The target is a PLAT domain-containing protein from Flavobacteriales, or possibly one domain of it. The site is a surface of β-strands and adjoining loops that mixes hydrophobic, polar and charged side chains.

Target sequence: MKNLKFVFISFSILLMSCHKHNEATNADITLIEPMEGDTLLFGEELHAEGTIVGDGELHGYSLNMINQTTGETLLTKATSDHAETYSFHEHWVNSVTDTSNVKIIVEVELNHDGDMTSKEINVVCLPQ

The starting binder is a nanobody (VHH): EVQLVESGGGLVQAGGSLRLSCVASGIPYFFVFKAWYRQPPGNERDWVATISPASTFYADSVKGRFTVSRDNAKNTLYLQMNSLEPEDTATYYCWDNQNKIWGQGTLVTVSS

Backbone model:
């Protein structure tokens, strides 16, 4: 029984050491779709697709879409999982009732100190 | 149980300032949008401001006068309201988009 406790202590120390050395200092956020300035017709499907590649271990990301005309959050995807890369492919059908400026925002946490990087693009959504 | 509680509302003269707080309980920290909305008497609930981890967004009617912020250690969302106008009179609500919940609201009355 005493030997198991020693194993736990050693295992914990090793994990802490690995995480500190592998933290990212930067990330490359690529949005494949949509493109800045795209216009979506009513009923057209928006594809929020892209990748996030860190120079080390990343500490989570979020993808959000906000209708800047109404304040409505149209789409949310988030994780706190640690990884060196993320990919996302999310869908939303344009159902706006008025011509709307929509912003897509990707935000990435680089380390446990809360350092962040982000990328955003703007599209126009047309009503019927 | 997840709850949002707004506070800091009250009566203030035009040109004055107030700071609203929204304290969340039972909500772990996440990368999500949090927002302030307001409902003027006899009207629908209108968007005021949204905050994400790295960005802030404002309705045109409040840009330059209101500032949204947060303190993650206290799990608290703030709305600093400056240069208040009678048209800012409303019940102010906070909104957590991850949990899809509203607070109970805090009343702000701006007298001329």
């Amino acid at each position: 029984m005493k030997n198991l406790k020693f194993v736990f202590i050693s295992f914990s120390i090793l994990l802490m050491s690995c995480h500190k050395h592998n933290e990212a200092t930067n990330a490359d956020i690529t949005l494949i779709e949509p493109m800045e300035g795209d216009t979506l017709l009513f009923g057209e499907e928006l594809h929020a697709e892209g990748t996030i590649v860190g120079d080390g271990e990343l500490h989570g990301y979020s993808l959000n879409m906000i209708n800047q005309t109404t304040g409505e959050t149209l789409l949310t995807k988030a994780t706190s999982d640690h990884a060196e890369t993320y990919s996302f492919h999310e869908h939303w059908v344009n159902s706006v009732t008025d011509t709307s400026n929509v912003k897509i925002i990707v935000e990435v946490e680089l380390n446990h100190d809360g350092d962040m990087t982000s990328k955003e693009i703007n599209v126009v959504c047309l009503p019927q | 149980e997840v709850q949002l509680v707004e506070s800091g509302g009250g009566l203030v003269q035009a040109g004055g300032s107030l700071r609203l707080s929204c304290v969340a309980s039972g909500i772990p920290y996440f990368f999500v949008f949090k927002a302030w909305y307001r409902q003027p008497p006899g009207n629908e609930r209108d968007w005021v401001a949204t905050i994400s981890p790295a960005s802030t967004f404002y309705a045109d009617s409040v840009k330059g006068r209101f500032t949204v912020s947060r303190d993650n250690a206290k799990n608290t969302l703030y709305l600093q309201m400056n240069s208040l106008e009678p048209e800012d009179t409303a019940t102010y609500y906070c909104w957590d988009n991850q949990n899809k919940i509203w607070g109970q609201g805090t009343l702000v009355t701006v007298s001329s």

Residues are numbered sequentially along each chain, not by an antibody scheme. All structures and binding effects here are computed, and none is measured.

## Trial 1: Phe33→Gln

Binder Phe33, in CDR1, rests against target Asn64, Ile66, Thr73 and Ile105. Is binding tighter, looser or the same with Phe33→Gln?

Prediction: Looser. No reliable pose emerges, but a polar amide may be a poor partner for the two isoleucines.

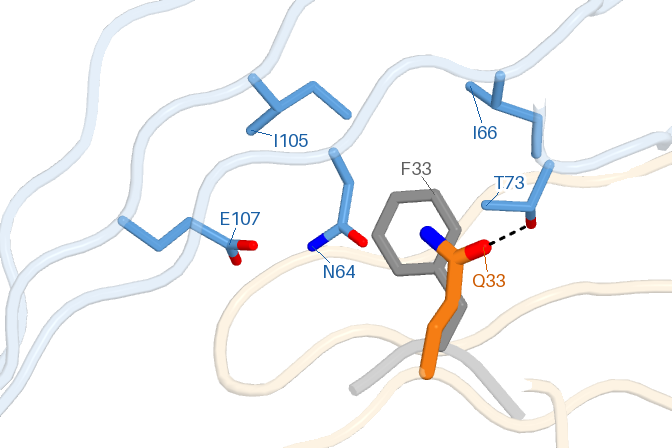
Phe33→Gln near target Asn64, Ile66, Thr73 and Ile105, with the old side chain gray, the new one orange and target residues blue. Each close-up shows one of several predicted models, with close polar atoms joined by dashes; the text counts only contacts that most of the models share.

## Trial 2: Asn97→Ser

In CDR3, Asn97 contacts target Thr73 and hydrogen-bonds to Thr76. Does Asn97→Ser enhance affinity over the best design so far?

Prediction: No, it is comparable. Serine only grazes the target, while the backbone of binder Phe31 gains a hydrogen bond to target Ser62, perhaps compensating. Asn97 stays.

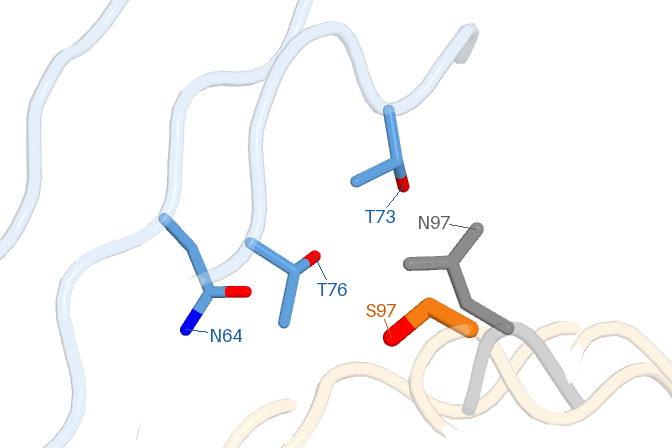
Asn97→Ser beside target Asn64, Thr73 and Thr76.

## Trial 3: Phe31→Tyr + Thr50→Phe

Phe31 in CDR1 covers target Gly60, Tyr61, Ser62, Glu109 and Met116, and Thr50 in CDR2 meets target Ile66. Would Phe31→Tyr + Thr50→Phe raise or lower binding?

Prediction: Lower it, most likely. The variant cannot be placed with confidence. Added bulk may crowd the interface, but neither edit can be singled out.

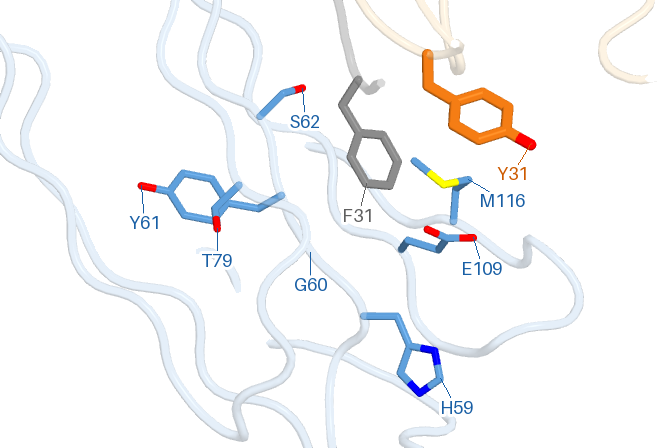
Phe31→Tyr laid onto the earlier pose, near target Gly60, Tyr61 and Ser62.

## Trial 4: Pro53→Ile + Asn97→Phe

Pro53 in CDR2 brushes target Glu107 and Met116, while binder Asn97 engages target Thr73 and Thr76. What is the verdict on Pro53→Ile + Asn97→Phe: tighter, looser or the same?

Prediction: Much looser. Phenylalanine cannot make asparagine's side-chain hydrogen bond, though without a dependable pose the cause stays open.

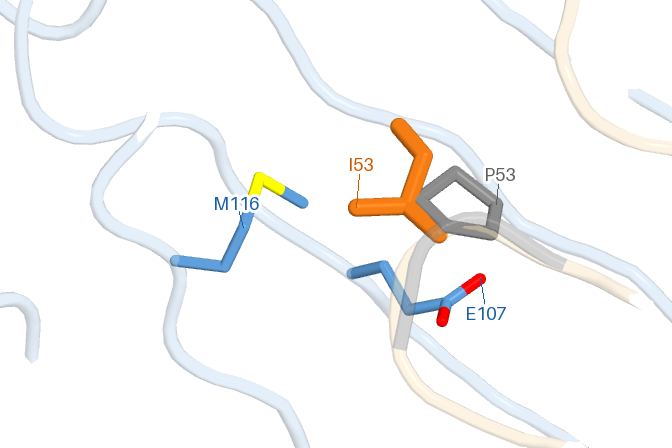
Pro53→Ile laid onto the earlier pose, beside target Glu107 and Met116.

## Trial 5: Thr50→Ser + Phe57→Tyr

Thr50 and Phe57 of CDR2 both lean on target Ile66, and the ring also reaches target Lys103. Does Thr50→Ser + Phe57→Tyr enhance affinity?

Prediction: No, it is greatly diminished. The pose is uncertain. Both edits add polarity, which may suit the hydrophobic Ile66 poorly.

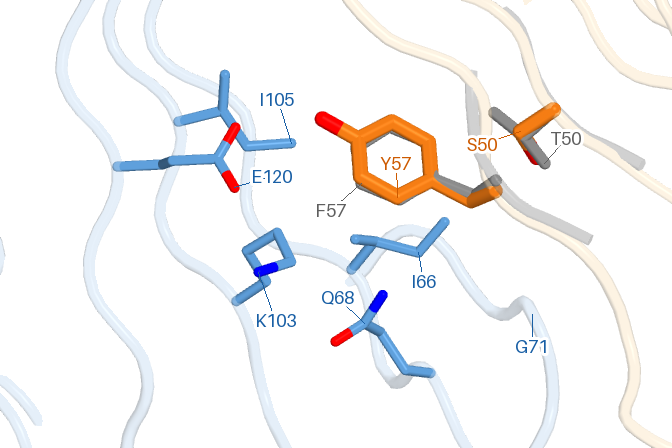
Thr50→Ser + Phe57→Tyr near target Ile66, Gln68 and Lys103.

## Trial 6: Phe31→Tyr + Phe33→Tyr

Binder Phe31 lies over the target strand around Tyr61, and binder Phe33 over the patch around Ile66. Would Phe31→Tyr + Phe33→Tyr raise or lower binding?

Prediction: Lower it sharply, most likely. There is no trustworthy pose to inspect. One possibility is that the added hydroxyls give up water without finding hydrogen-bond partners.

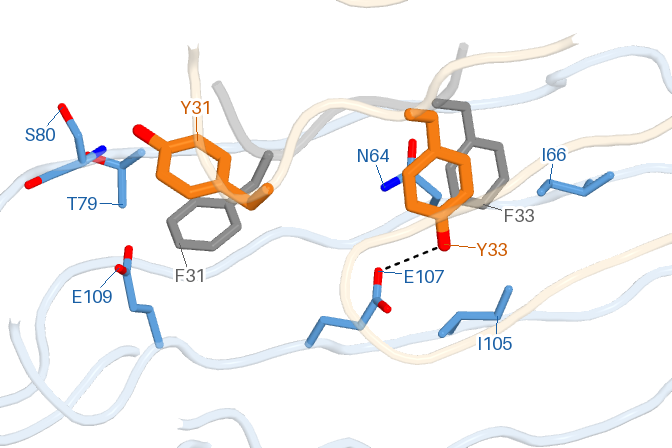
Phe31→Tyr + Phe33→Tyr near target Asn64, Ile66, Glu107 and Glu109.

## Trial 7: Pro53→Gly

Binder Pro53 makes only glancing contact with target Glu107 and Met116. Is binding tighter, looser or the same with Pro53→Gly?

Prediction: Tighter, and the edit is kept. The Gly53 backbone hydrogen-bonds to target Glu107, plausibly because glycine has the backbone NH that proline lacks. The pose shifts, bringing binder Phe30, Ser55 and Phe57 to target Gly114, Glu120 and Gln68, respectively. Some contacts go, including the bond from binder Ser52 to Glu107.

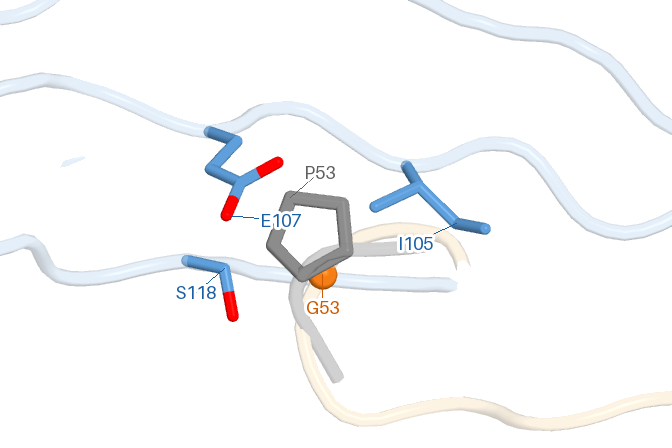
Pro53→Gly with the old binder laid onto the new pose, near target Ile105, Glu107 and Ser118.

## Trial 8: Phe33→Val + Ala54→Ile

Binder Phe33 now contacts target Asn64, Ile66 and Thr73, while Ala54 in CDR2 skims target Ser118 and Glu120. Does Phe33→Val + Ala54→Ile enhance affinity over the best design so far?

Prediction: Yes, and both edits carry forward. Val33 hardly reaches the target, but Ile54 sits against target Met116. The pose moves again, and binder Ser52 and the backbones of Ile54 and Ser55 hydrogen-bond to target Glu107. A better-seated CDR2 may explain the gain, though neither edit is tested alone.

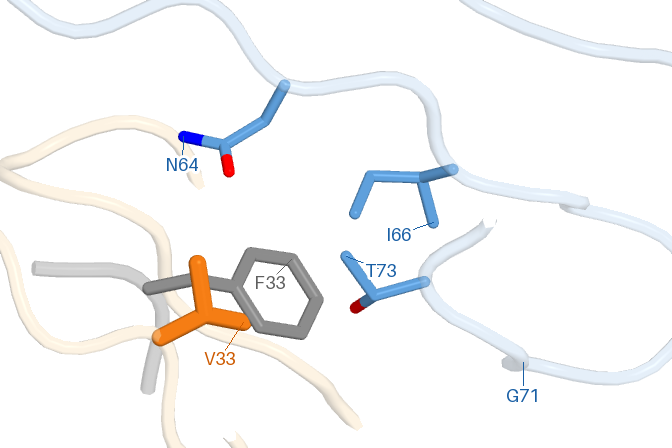
Phe33→Val near target Asn64, Ile66 and Thr73.

## Trial 9: Gly53→Ser + Ser55→Arg

Binder Gly53 now only brushes target Glu107, which binder Ser55 holds through both backbone and side chain. Would Gly53→Ser + Ser55→Arg raise or lower binding?

Prediction: Lower it greatly, most likely. Ser53 contacts Glu107 and bonds to it through the backbone, while Arg55 hydrogen-bonds to target Ser118 and forms a salt bridge with Glu120. These gains may not repay the two lost bonds from Ser55.

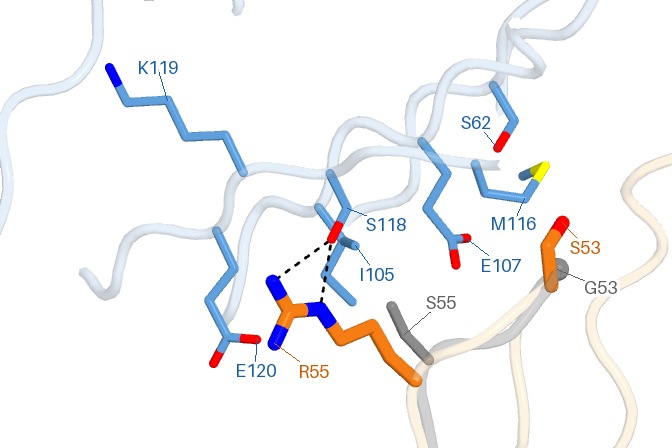
Gly53→Ser + Ser55→Arg near target Glu107, Ser118 and Glu120.

## Trial 10: Gly53→Ala

Binder Gly53 has no side chain to offer nearby target Glu107. What is the verdict on Gly53→Ala: tighter, looser or the same?

Prediction: Tighter, so alanine is kept. Ala53 nestles against Glu107 and makes a backbone hydrogen bond to it. Binder Phe30 and Val33 gain contact with target Glu109 and Asn64, respectively. The methyl group probably steadies the loop while leaving its NH available.

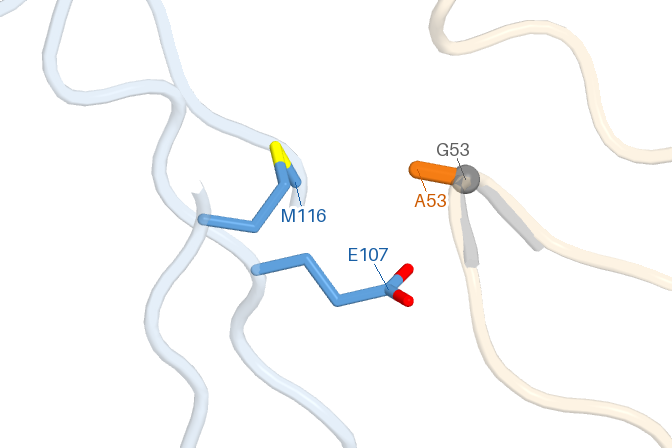
Gly53→Ala beside target Glu107 and Met116.

## Trial 11: Ser52→Val

Ser52 in CDR2 hydrogen-bonds to target Glu107. Does Ser52→Val enhance affinity over the best design so far?

Prediction: No, it is greatly diminished. Valine loses the bond and only grazes target Asn64. The pose shifts, and binder Phe30 leaves target Glu109 and Met116. With these neighbors, the branched side chain seems to unsettle the fit.

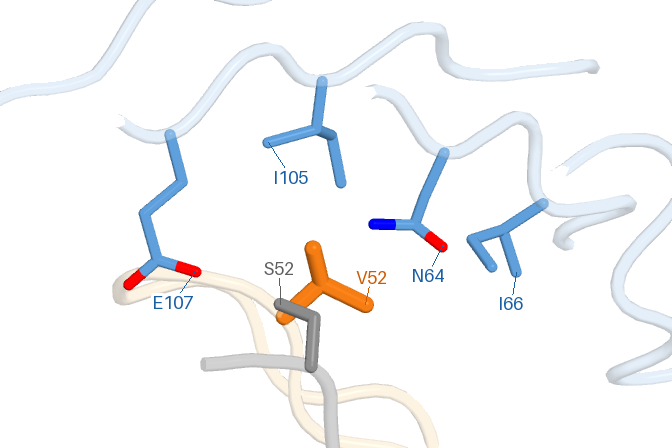
Ser52→Val near target Asn64, Ile105 and Glu107.

## Trial 12: Ser52→Gly

Binder Ser52 still offers its hydroxyl to target Glu107. Would Ser52→Gly raise or lower binding?

Prediction: Lower it substantially, most likely. Glycine scarcely meets Glu107. It puts nothing in place of the lost hydrogen bond and may also loosen the loop.

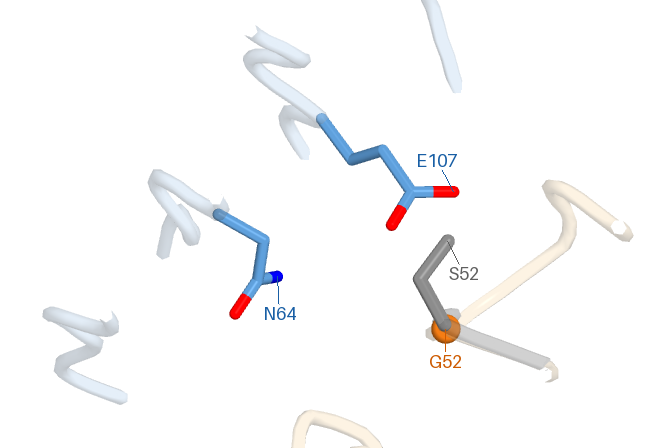
Ser52→Gly beside target Asn64 and Glu107.

## Trial 13: Phe30→Gly + Phe57→Met

Phe30 in CDR1 rests on target Glu109 and Met116, and binder Phe57 on target Ile66, Gln68, Lys103 and Ile105. Is binding tighter, looser or the same with Phe30→Gly + Phe57→Met?

Prediction: Looser. Gly30 trades the ring's contacts for a backbone bond to Glu109, and Met57 misses Ile105. Binder Ser52 and Ile54 also lose their bonds to target Glu107. These losses probably outweigh the packing gained elsewhere.

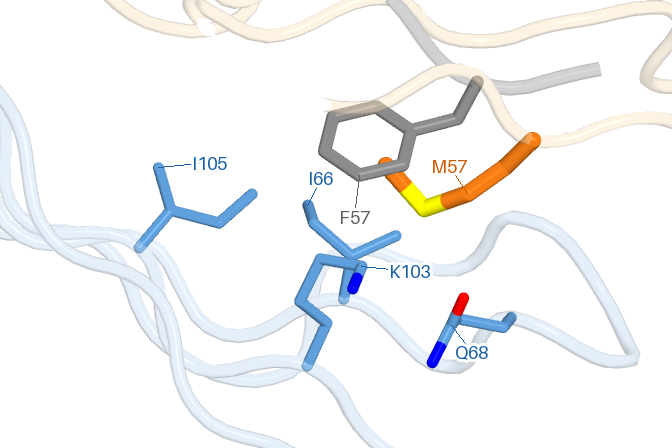
Phe57→Met among target Ile66, Gln68, Lys103 and Ile105.

## Trial 14: Ser55→Pro + Phe57→Trp

Binder Ser55 hydrogen-bonds to target Glu107, and binder Phe57 covers the patch around target Ile66 and Ile105. Does Ser55→Pro + Phe57→Trp enhance affinity?

Prediction: No, it is sharply diminished. Trp57 keeps the same partners, and Pro55 lies against target Ile105 and Glu120. Proline has neither an NH nor a hydroxyl for Glu107, a plausible cause, although tryptophan's bulk may contribute.

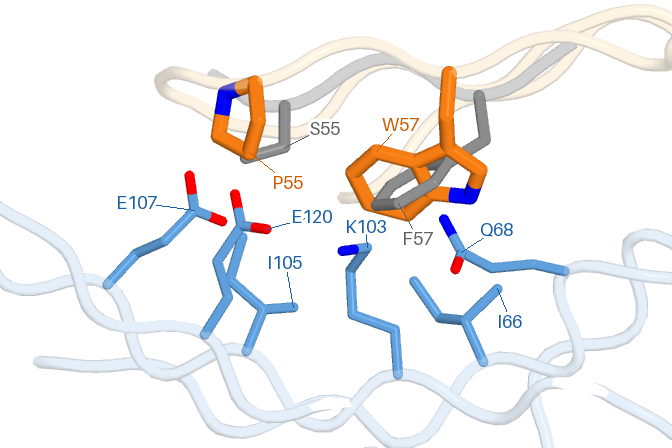
Ser55→Pro + Phe57→Trp near target Ile66, Ile105, Glu107 and Glu120.

## Trial 15: Phe31→Lys

Binder Phe31 lies across target Gly60, Tyr61, Ser62 and Ala78. Would Phe31→Lys raise or lower binding?

Prediction: Lower it, most likely. Lysine bonds to the backbone of target His59 and forms a salt bridge with Glu109, while binder Phe30 leaves target Met116. Polar contacts compete with water and apparently cannot replace a broad ring lying on the strand.

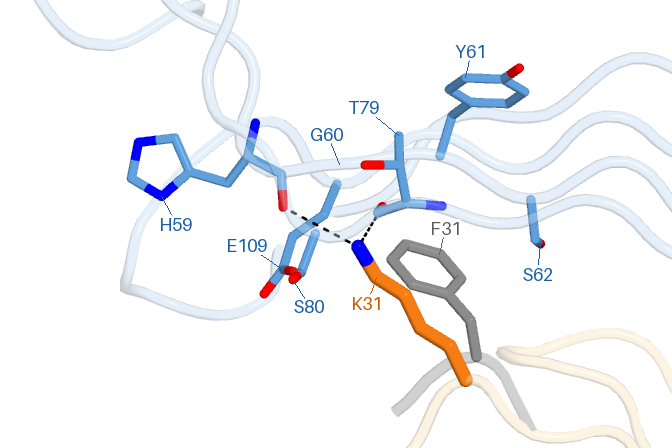
Phe31→Lys near target His59, Gly60, Tyr61 and Glu109.

## Trial 16: Tyr29→Lys + Ser52→Arg

Tyr29 in CDR1 skims target Ala78, Thr79 and Ser80, and binder Ser52 bonds to target Glu107. What is the verdict on Tyr29→Lys + Ser52→Arg: tighter, looser or the same?

Prediction: Far looser. No convincing pose is found. Arginine may be too large for this spot despite its complementary charge, but the edits are not separated.

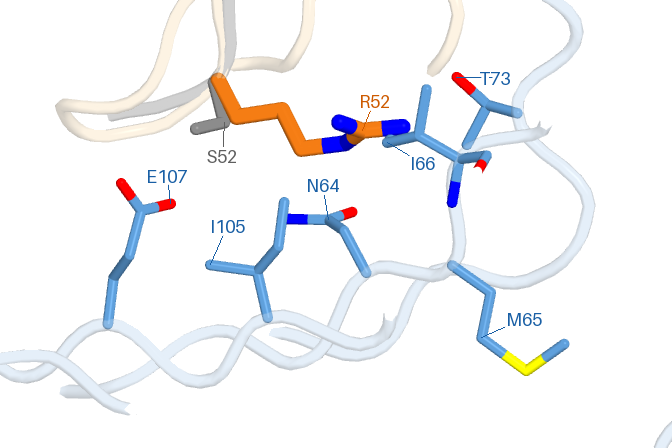
Ser52→Arg laid onto the earlier pose, near target Asn64, Ile66 and Glu107.

## Trial 17: Tyr29→Pro + Phe31→Gln

Binder Tyr29 lightly meets the target around Thr79, while binder Phe31 covers target Gly60 to Ser62 and Ala78. Does Tyr29→Pro + Phe31→Gln enhance affinity?

Prediction: No, it is much diminished. Pro29 makes no lasting contact, and Gln31 only brushes target Thr79 and Ser80. Losing the aromatic cover probably hurts, and proline may also reshape CDR1.

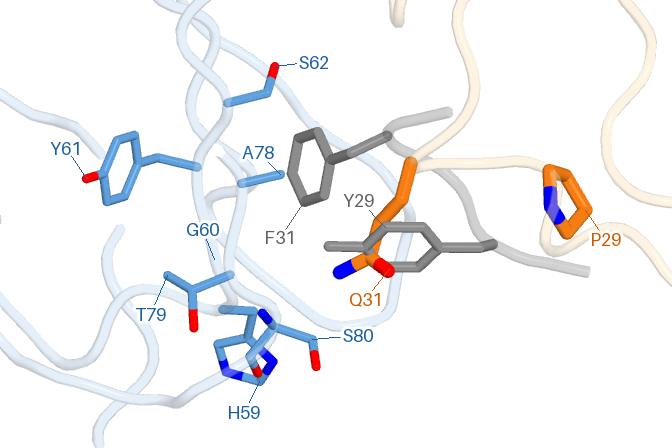
Tyr29→Pro + Phe31→Gln near target Tyr61, Ala78, Thr79 and Ser80.

## Trial 18: Ser52→Val + Phe57→Leu

Binder Ser52 bonds to target Glu107, and binder Phe57 contacts target Ile66, Gln68, Lys103 and Ile105. Relative to the best design so far, would Ser52→Val + Phe57→Leu raise or lower binding?

Prediction: Raise it, most likely, and both edits are kept. Val52 presses against Glu107, and Leu57 retains all the ring's partners. Binder Phe31 gains target Glu107 and Met116, and framework Tyr37 bonds to the backbone of target Gly71. Only Leu57 distinguishes this variant from trial 11, so the smaller side chain may let the loop accommodate valine. Leucine is not tested with Ser52.

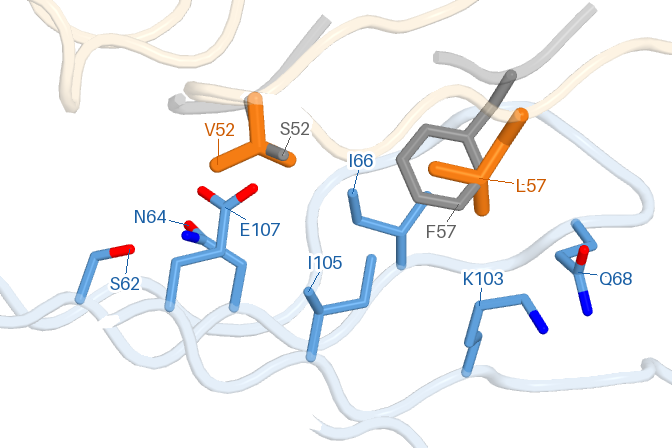
Ser52→Val + Phe57→Leu near target Ile66, Lys103, Ile105 and Glu107.

## The final design

The best design overall carries Phe33→Val + Ser52→Val + Pro53→Ala + Ala54→Ile + Phe57→Leu. It is predicted to bind far better than the start, with a confidently modelled interface.

Final sequence: EVQLVESGGGLVQAGGSLRLSCVASGIPYFFVVKAWYRQPPGNERDWVATIVAISTLYADSVKGRFTVSRDNAKNTLYLQMNSLEPEDTATYYCWDNQNKIWGQGTLVTVSS

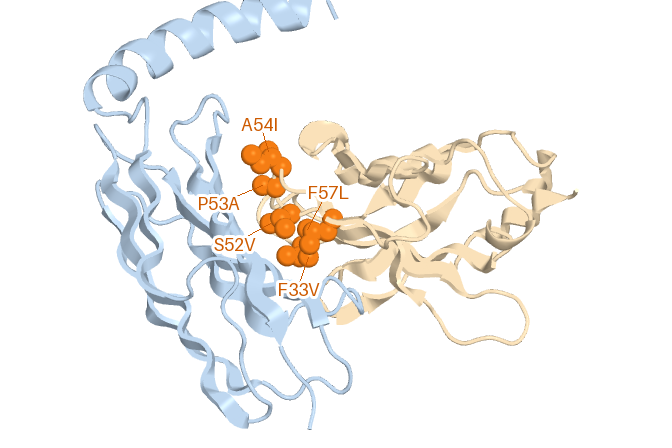
The whole final complex, with the target pale blue, the binder pale orange and side chains that differ from the start as orange spheres.

## What does this target want from a binder?

The predictions favor a CDR2 that surrounds target Glu107 with hydrogen-bond donors: the backbones of binder residues 53 to 55 and the Ser55 hydroxyl. Alanine fares best at binder position 53, ahead of glycine and then proline, and Ile54 supplies hydrophobic contact with target Met116.

On either side, they favor nonpolar packing, with binder Phe31 over target Gly60 to Ser62 and binder Leu57 against target Ile66 and Ile105. Binder positions 52 and 57 are best chosen together, since Val52 fares well with leucine and badly with phenylalanine. Binder Phe30 meets target Glu109, while binder Tyr37, Trp47 and Asn97 hold the target loop from Gln68 to Thr73.

The predictions disfavor lysine at binder position 31, glutamine at 33 and glycine at 52. Paired edits that replace Ser55 or turn interface phenylalanines into tyrosines also fare poorly. Both variants that gain a salt bridge are predicted to bind less well, which argues against trading existing packing or the bonds to target Glu107 for charge pairing.